# Minibinder replacements against a Rubrobacter universal stress protein

The target is a universal stress protein from Rubrobacter.

Target sequence: MPGVLDGGEAMSYLPERILLATDGSEDAVRASRTAAELARRLGAELHVVHVGLEWHLFTHDYINPKQYERLKEERQKVLDEQVAEIEARGGRVTKAHLRMGRRVDEEVIDLAREIGAELIVVGSRGLGPLSRAVLGSDSNNIVHHAHCPVLVVRREDGAEPTGD

Starting binder: PLIPIIFIVHLRRVGLSLAEVYEIFINAEGLSPEEIERPKKMAEPIMKVLVEIYEEEIRRREEEERRR

Folding the sequences together gives this model.
Amino acid sequence: MPGVLDGGEAMSYLPERILLATDGSEDAVRASRTAAELARRLGAELHVVHVGLEWHLFTHDYINPKQYERLKEERQKVLDEQVAEIEARGGRVTKAHLRMGRRVDEEVIDLAREIGAELIVVGSRGLGPLSRAVLGSDSNNIVHHAHCPVLVVRREDGAEPTGD
Amino acid sequence: PLIPIIFIVHLRRVGLSLAEVYEIFINAEGLSPEEIERPKKMAEPIMKVLVEIYEEEIRRREEEERRR
């Protein structure tokens, strides 16, 4: 029981892998800054995922190969821009993941399991200062179905306008 | 049935045009009390770090305002 010092206190329940889900929105950028700083301070890997939606598959059994490739390129640019934003602020991204699928929540949760993520970080789309019930549908589904904790990062502009 | 366990830290500062809200959700569906303990204990150090991040951001903004 004694002899437990040396080199300071260890935090025994720290996540080793953090998965940030981003759609490229301002809310997602804010969440990415928090996720990157959190990963750095906890010594965790930071994984970033962007999900490209395959909307063309809902209407027909056909998808034009050139249209699909263009969609992938567009979604990859979103992911690349988010990673660049994180790295420009001094963050480190262990791995960036582009996922193509039908549901954002399912792809994020599946990836979290595949990589063994212990924390998922999302922004809160549509959540206003007056109501927690207005959590974006993707974020809400992730919160309710993830197998690990989910951190929702949002901004609340509750201060009075300064020009009054 | 989904029963999220919510740890809410509201870091709100009156007089600023912005406040950060951090919410950690744990889905307890299908978990025993013992299985919930690990994610609950993981949330504590995460919240401590989030508070530190937020406080440093506030200090940085106040320093930038003084330099103008």

Every structure here is modelled, and every effect on binding is predicted from those models rather than measured.

## Trial 1: E20R and E56L

In the starting binder, our initial reference, E20 on the second strand grazes target R30, V153 and R154, while helical E56 forms a salt bridge with target R41. The pair is flagged as probably indistinguishable from the reference in predicted binding.

R20 sits near the like charge of target R154, and L56 gives up the bridge. A new salt bridge from binder R61 to target E156 may compensate. Neither replacement is kept.

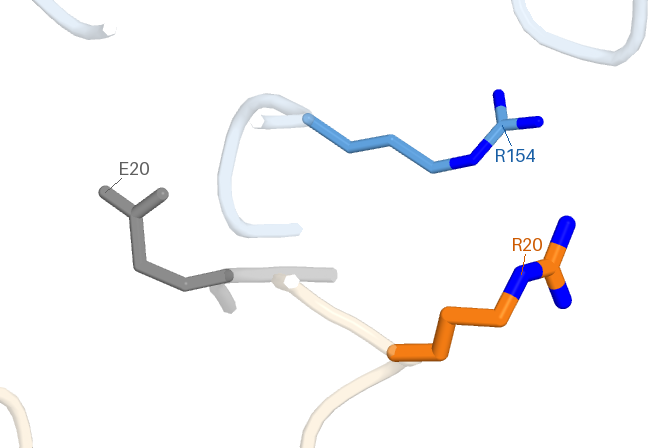
E20R near target R154, with the old binder overlaid on the new pose; old side chains are gray, new ones orange and target residues blue. Here and below, any dashes link polar atoms that lie close in one sampled model; the text goes by what most predictions agree on, which may be fewer bonds.

## Trial 2: H10N and I24R

Binder H10, on the first strand, has no stable partner; I24, on the second, brushes target P149, V150 and L151. Once both replacements are introduced, the binder becomes a far weaker predicted binder.

It adopts another pose, with N10 against target R154 and R24 lacking lasting contacts. A charge may suit the nonpolar patch poorly, though the two effects cannot be separated.

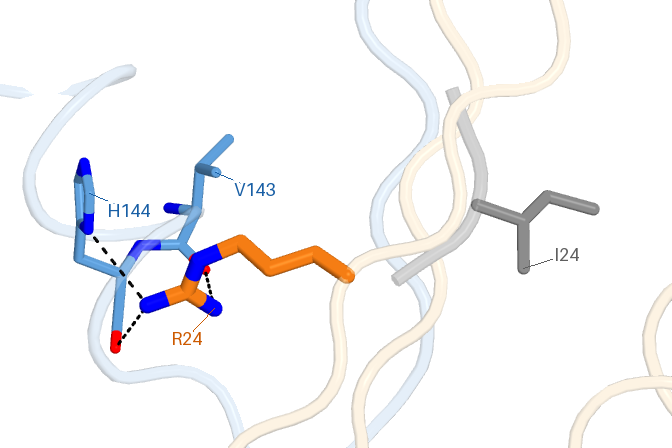
I24R with target V143 and H144, the old binder overlaid on the new pose.

## Trial 3: Y22W and F25I

On the binder's second strand, Y22 rests against target V153. F25 touches target V143 and V152 and makes a backbone hydrogen bond with V150. For this pair, the model expects binding to fall sharply.

No reliable pose emerges. Tryptophan's bulk or the loss of the phenyl ring could disturb the strand pairing.

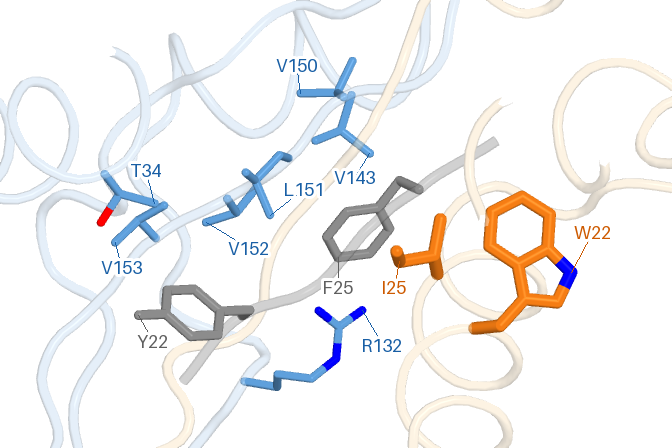
F25I and Y22W overlaid on the earlier pose, with target residues including V143, V152 and V153.

## Trial 4: L16Y and F25V

Binder L16 lies in a loop without steady target contact, and F25 leans on target V143 and V152. In a word, the prediction is neutral.

Y16 finds no partner. V25 loses V152 but retains V143 and the backbone bond to V150, while binder E20 gains a salt bridge with target R155. The ring seems dispensable here, casting more suspicion on W22 in trial 3. The reference stands.

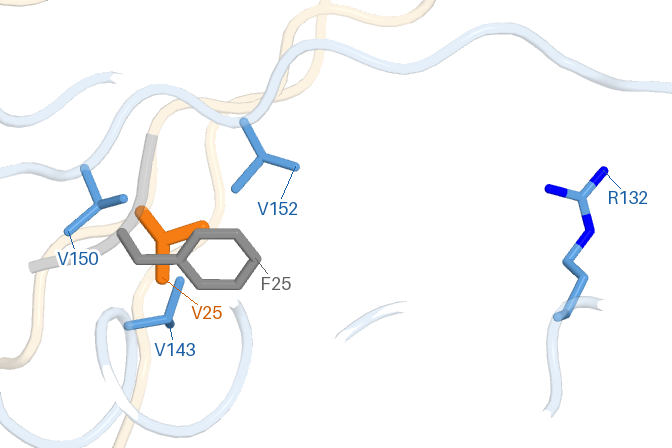
F25V with target R132, V143, V150 and V152.

## Trial 5: I24L and L50F

Binder I24 only skims target P149 to L151, while L50, in the helix, nestles against target L38 and L151. Basically, these replacements push predicted binding downward.

L24 now meets P149 and L151, and F50 additionally reaches target T34. However, binder I46 loses target L119, and M42 trades target Y13 for L119. The larger ring may displace the helix, or leucine may suit the strand less well.

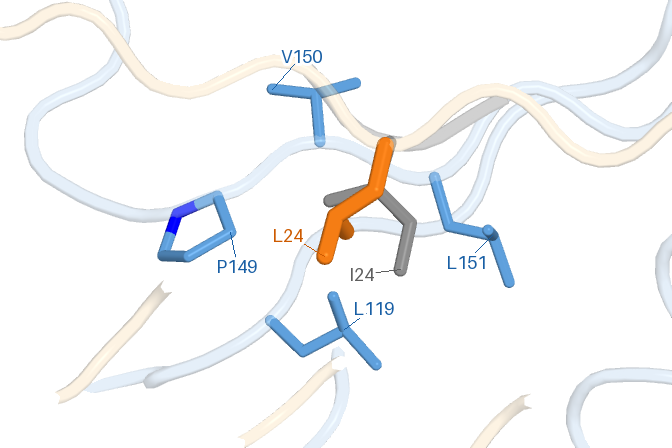
I24L with target L119, P149, V150 and L151.

## Trial 6: P4E and R38K

Binder P4 is a loop residue with no regular partner. Helical R38 lies against target Y13 and forms a salt bridge with E118. This variant is flagged as probably level with the reference in modelled binding.

E4 stays unengaged, and K38 retains Y13 without the bridge, suggesting that this charge pair contributes little. Neither carries forward.

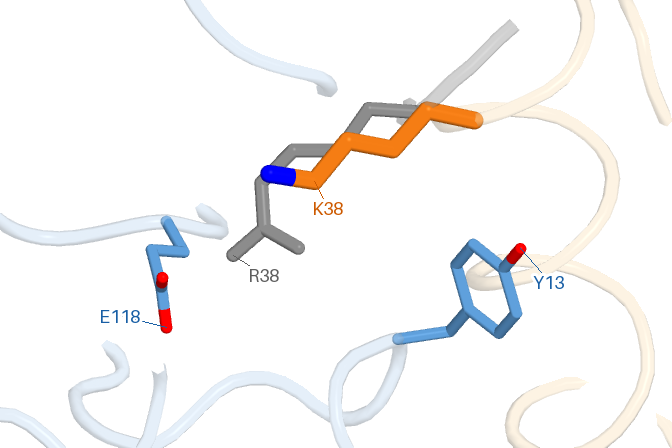
R38K with target Y13 and E118.

## Trial 7: L18E and I24D

The binder's loop residue L18 touches target R155, and I24 lightly contacts the P149 to L151 stretch. With both acids introduced, the binder is predicted to become much weaker.

Neither holds a target contact. The pose shifts, and binder A19 and V21 lose their backbone bonds to target E156 and R154. As in trial 2, charge at position 24 may unsettle the strand; aspartate is also a poor strand former.

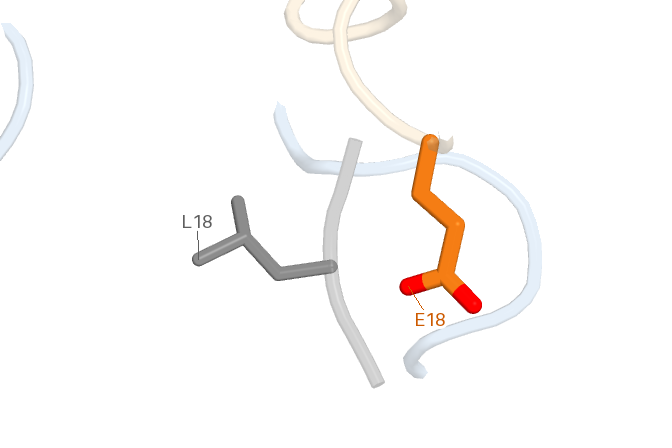
L18E, with the old binder overlaid on the new pose and no target residue close enough to draw.

## Trial 8: Y22Q and K41I

Binder Y22 contacts target V153, and the binder's helical K41 lies along target Y13. For these replacements, the model expects binding to fall.

Q22 and I41 keep the same partners, so the contacts do not explain the decline. Glutamine may cover the valine less effectively than tyrosine does.

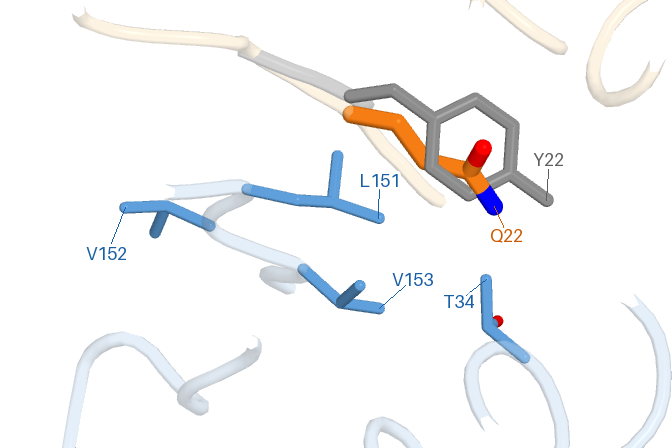
Y22Q with target T34, L151, V152 and V153.

## Trial 9: R38I and M42K

In the binder helix, R38 engages target Y13 and E118, and M42 fits against Y13, P15 and E118. The predicted result, in brief, is far worse.

The model cannot place the binder with confidence. Lysine probably puts a charge where methionine's nonpolar surface is wanted, although removing the long, basic side chain at 38 may also matter.

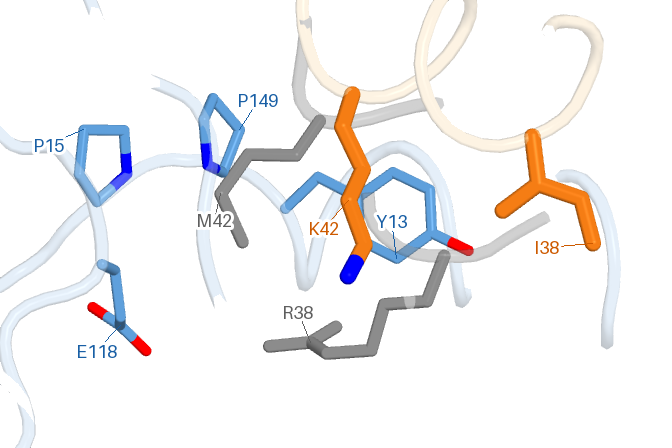
M42K and R38I with target Y13, P15, E118 and P149.

## Trial 10: I6M and M42S

Binder I6, on the first strand, has no persistent target contact; M42 touches target Y13, P15 and E118. Together, the replacements push predicted binding steeply downward.

Again there is no dependable pose. Serine is probably too small and polar to fill methionine's place. With trial 9, this implicates position 42, though M6 could disturb the binder's own fold.

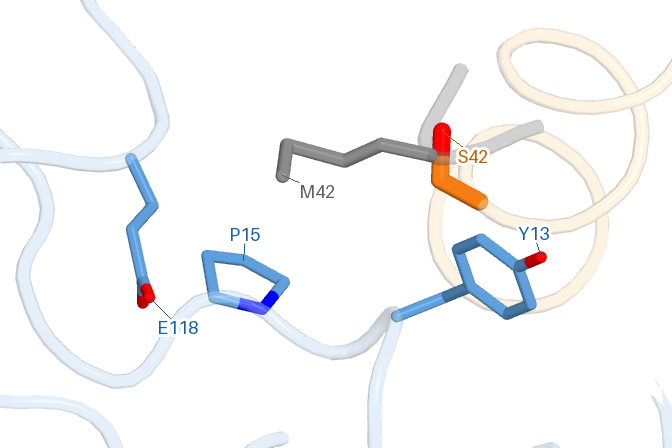
M42S with target Y13, P15 and E118.

## Trial 11: E52F and E56R

Binder E52 and E56, a helical turn apart, both form salt bridges with target R41. This pair is flagged as probably far looser than the reference in predicted binding.

No convincing pose is found. Both acids are gone, and R56 would bring a like charge toward target R41. Losing E56 was tolerated in trial 1, so losing both acids, or adding repulsion, is the likelier problem.

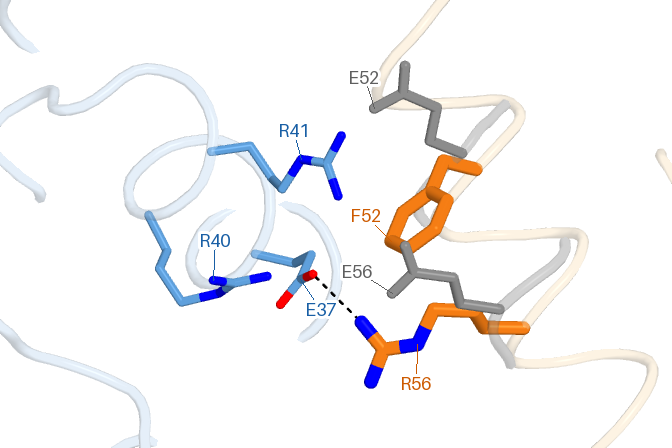
E56R and E52F with target E37, R40 and R41.

## Trial 12: K41R and Y54F

Binder K41 rests on target Y13, while Y54, farther along the helix, has no steady target partner. Once these replacements are introduced, the binder becomes tighter in the prediction.

Binder R41 still touches Y13 and F54 remains unengaged, so the contacts offer no clear explanation. Arginine's flat guanidinium group may suit the aromatic ring, or F54 may help the binder's internal packing. Both enter the reference.

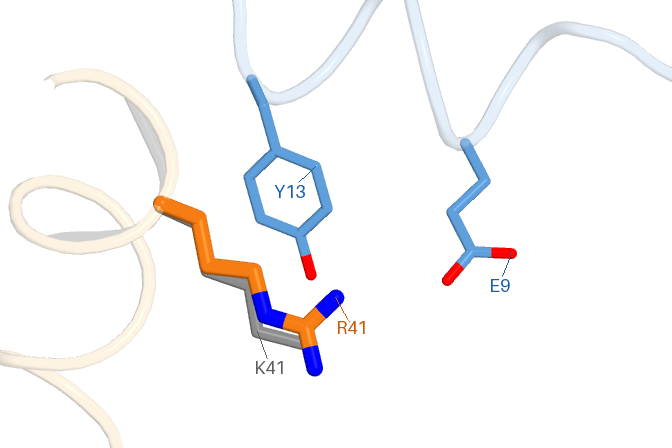
K41R with target E9 and Y13.

## Trial 13: L16G and P39Y

Binder L16 makes no lasting target contact from its loop, and helical P39 touches target P149. For this pair, the model expects binding to rise.

Y39 reaches target C148 as well as P149, while G16 has no partner. The ring plausibly covers more of this target loop, and removing proline may steady the helix. Glycine could also ease the binder's turn. Both are carried forward.

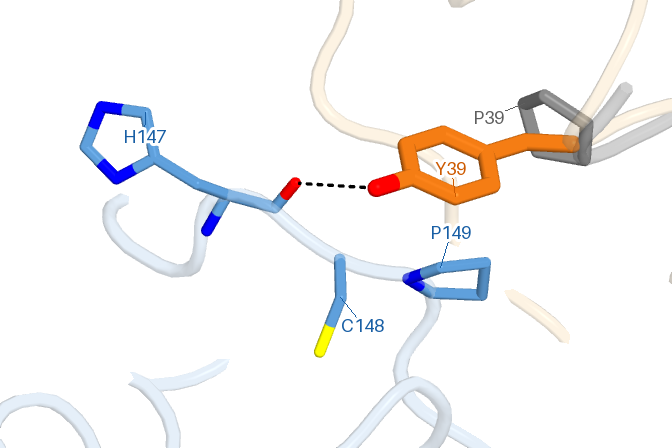
P39Y with target H147, C148 and P149.

## Trial 14: M42I and E52D

In the current reference, binder M42 contacts target Y13 and P15, and E52 bridges to target R41. Summed up in a word, the prediction is worse.

I42 retains only Y13, D52 scarcely reaches the arginine, and binder L50 loses target L38. Both replacements preserve chemical character but shorten the side chain, so reach probably matters at one or both positions.

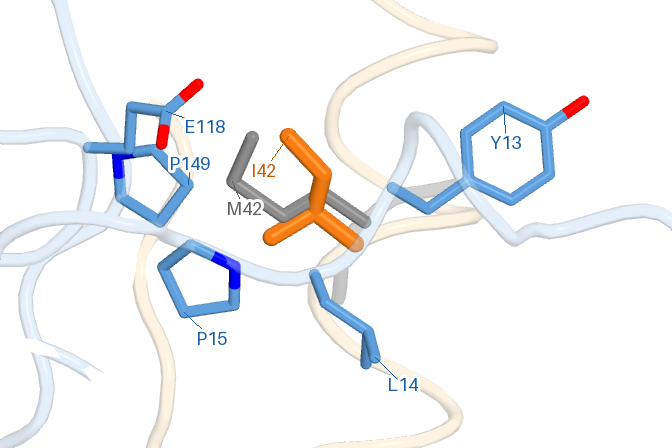
M42I with target Y13, L14, P15, E118 and P149.

## Trial 15: P1S and F25Y

The binder's terminal P1 has no steady partner; F25 sits against target V143 and V152. Basically, these replacements leave predicted binding where it is.

S1 stays free, and Y25 preserves both contacts and the backbone bond to target V150. The hydroxyl seems to fit without adding anything. The reference is unchanged.

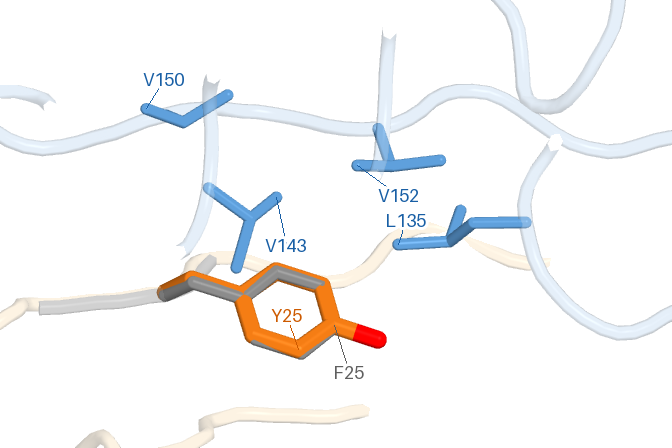
F25Y with target L135, V143, V150 and V152.

## Trial 16: L18P and E20F

Binder L18 now has no consistent target contact, while E20 forms a salt bridge with target R30. The pair is flagged as probably looser than the reference, according to the model.

The binder docks differently, and neither new residue holds a contact. Losing the bridge may contribute, but trial 1 tolerated arginine at 20. Proline could instead distort the approach to the pairing strand.

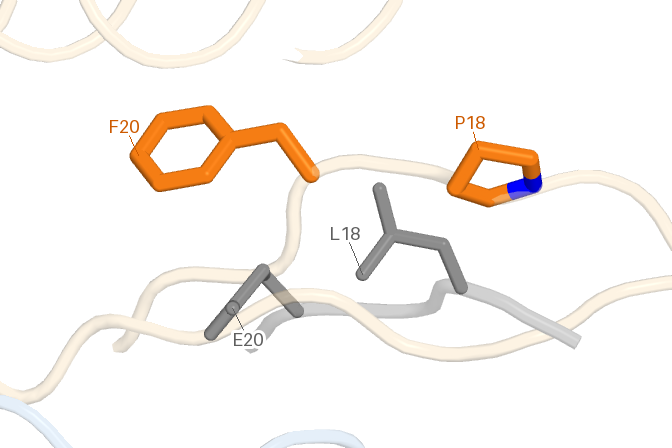
E20F and L18P, with the old binder overlaid on the new pose and no target residue close enough to draw.

## Trial 17: H10Q and R41K

Binder H10 now touches and hydrogen-bonds to target E156, and binder R41 does the same with target Y13. With these replacements, the binder is predicted to be neither tighter nor weaker.

Q10 keeps the hydrogen bond to E156; K41 keeps contact with Y13 but loses its hydrogen bond. This cautions against crediting arginine alone for trial 12. Neither replacement is kept.

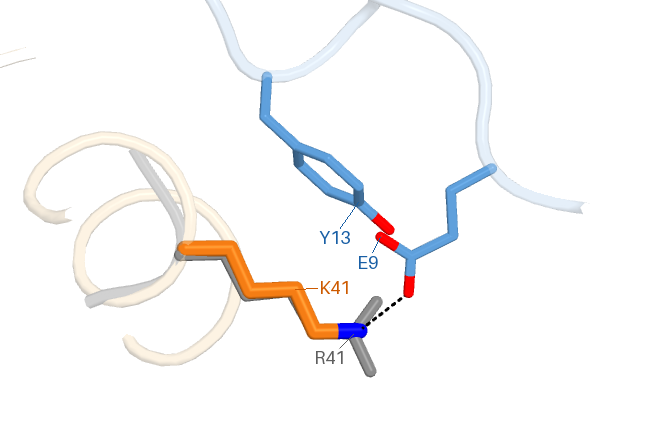
R41K with target E9 and Y13.

## The final design and what the target favors

The best design comes from trial 13 and carries L16G, P39Y, K41R and Y54F. Its modelled interface is confident, and its predicted binding is far better than the starting binder's.

Final binder: PLIPIIFIVHLRRVGGSLAEVYEIFINAEGLSPEEIERYKRMAEPIMKVLVEIFEEEIRRREEEERRR

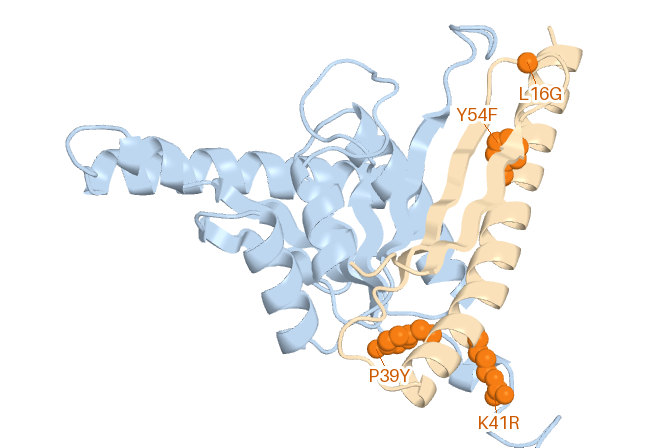
The whole final complex, with the target pale blue, the binder pale orange and side chains that differ from the start as orange spheres.

The predictions favor a binder strand that pairs with the target's V150 to E156 strand through backbone bonds at binder positions 19, 21, 23 and 25. Tyrosine suits position 22 and isoleucine suits 24. Position 25 accepts phenylalanine, tyrosine or valine.

Along the binder helix, they favor a long nonpolar methionine at 42 against target Y13 and P15, and aliphatic residues at 46, 49, 50 and 53 around target L38. Tyrosine at 39 covers target C148 and P149, arginine or lysine at 41 lies on Y13, and glutamate at 52, backed by the more expendable E56, meets target R41. G16 and F54 accompany predicted gains without steady target contact.

Because every replacement came with another, the cautions are inferences. The predictions argue against charge at binder position 24, proline at 18, tryptophan or glutamine at 22, charged or shorter side chains at 42, extra bulk at 50, and removing both acids facing target R41.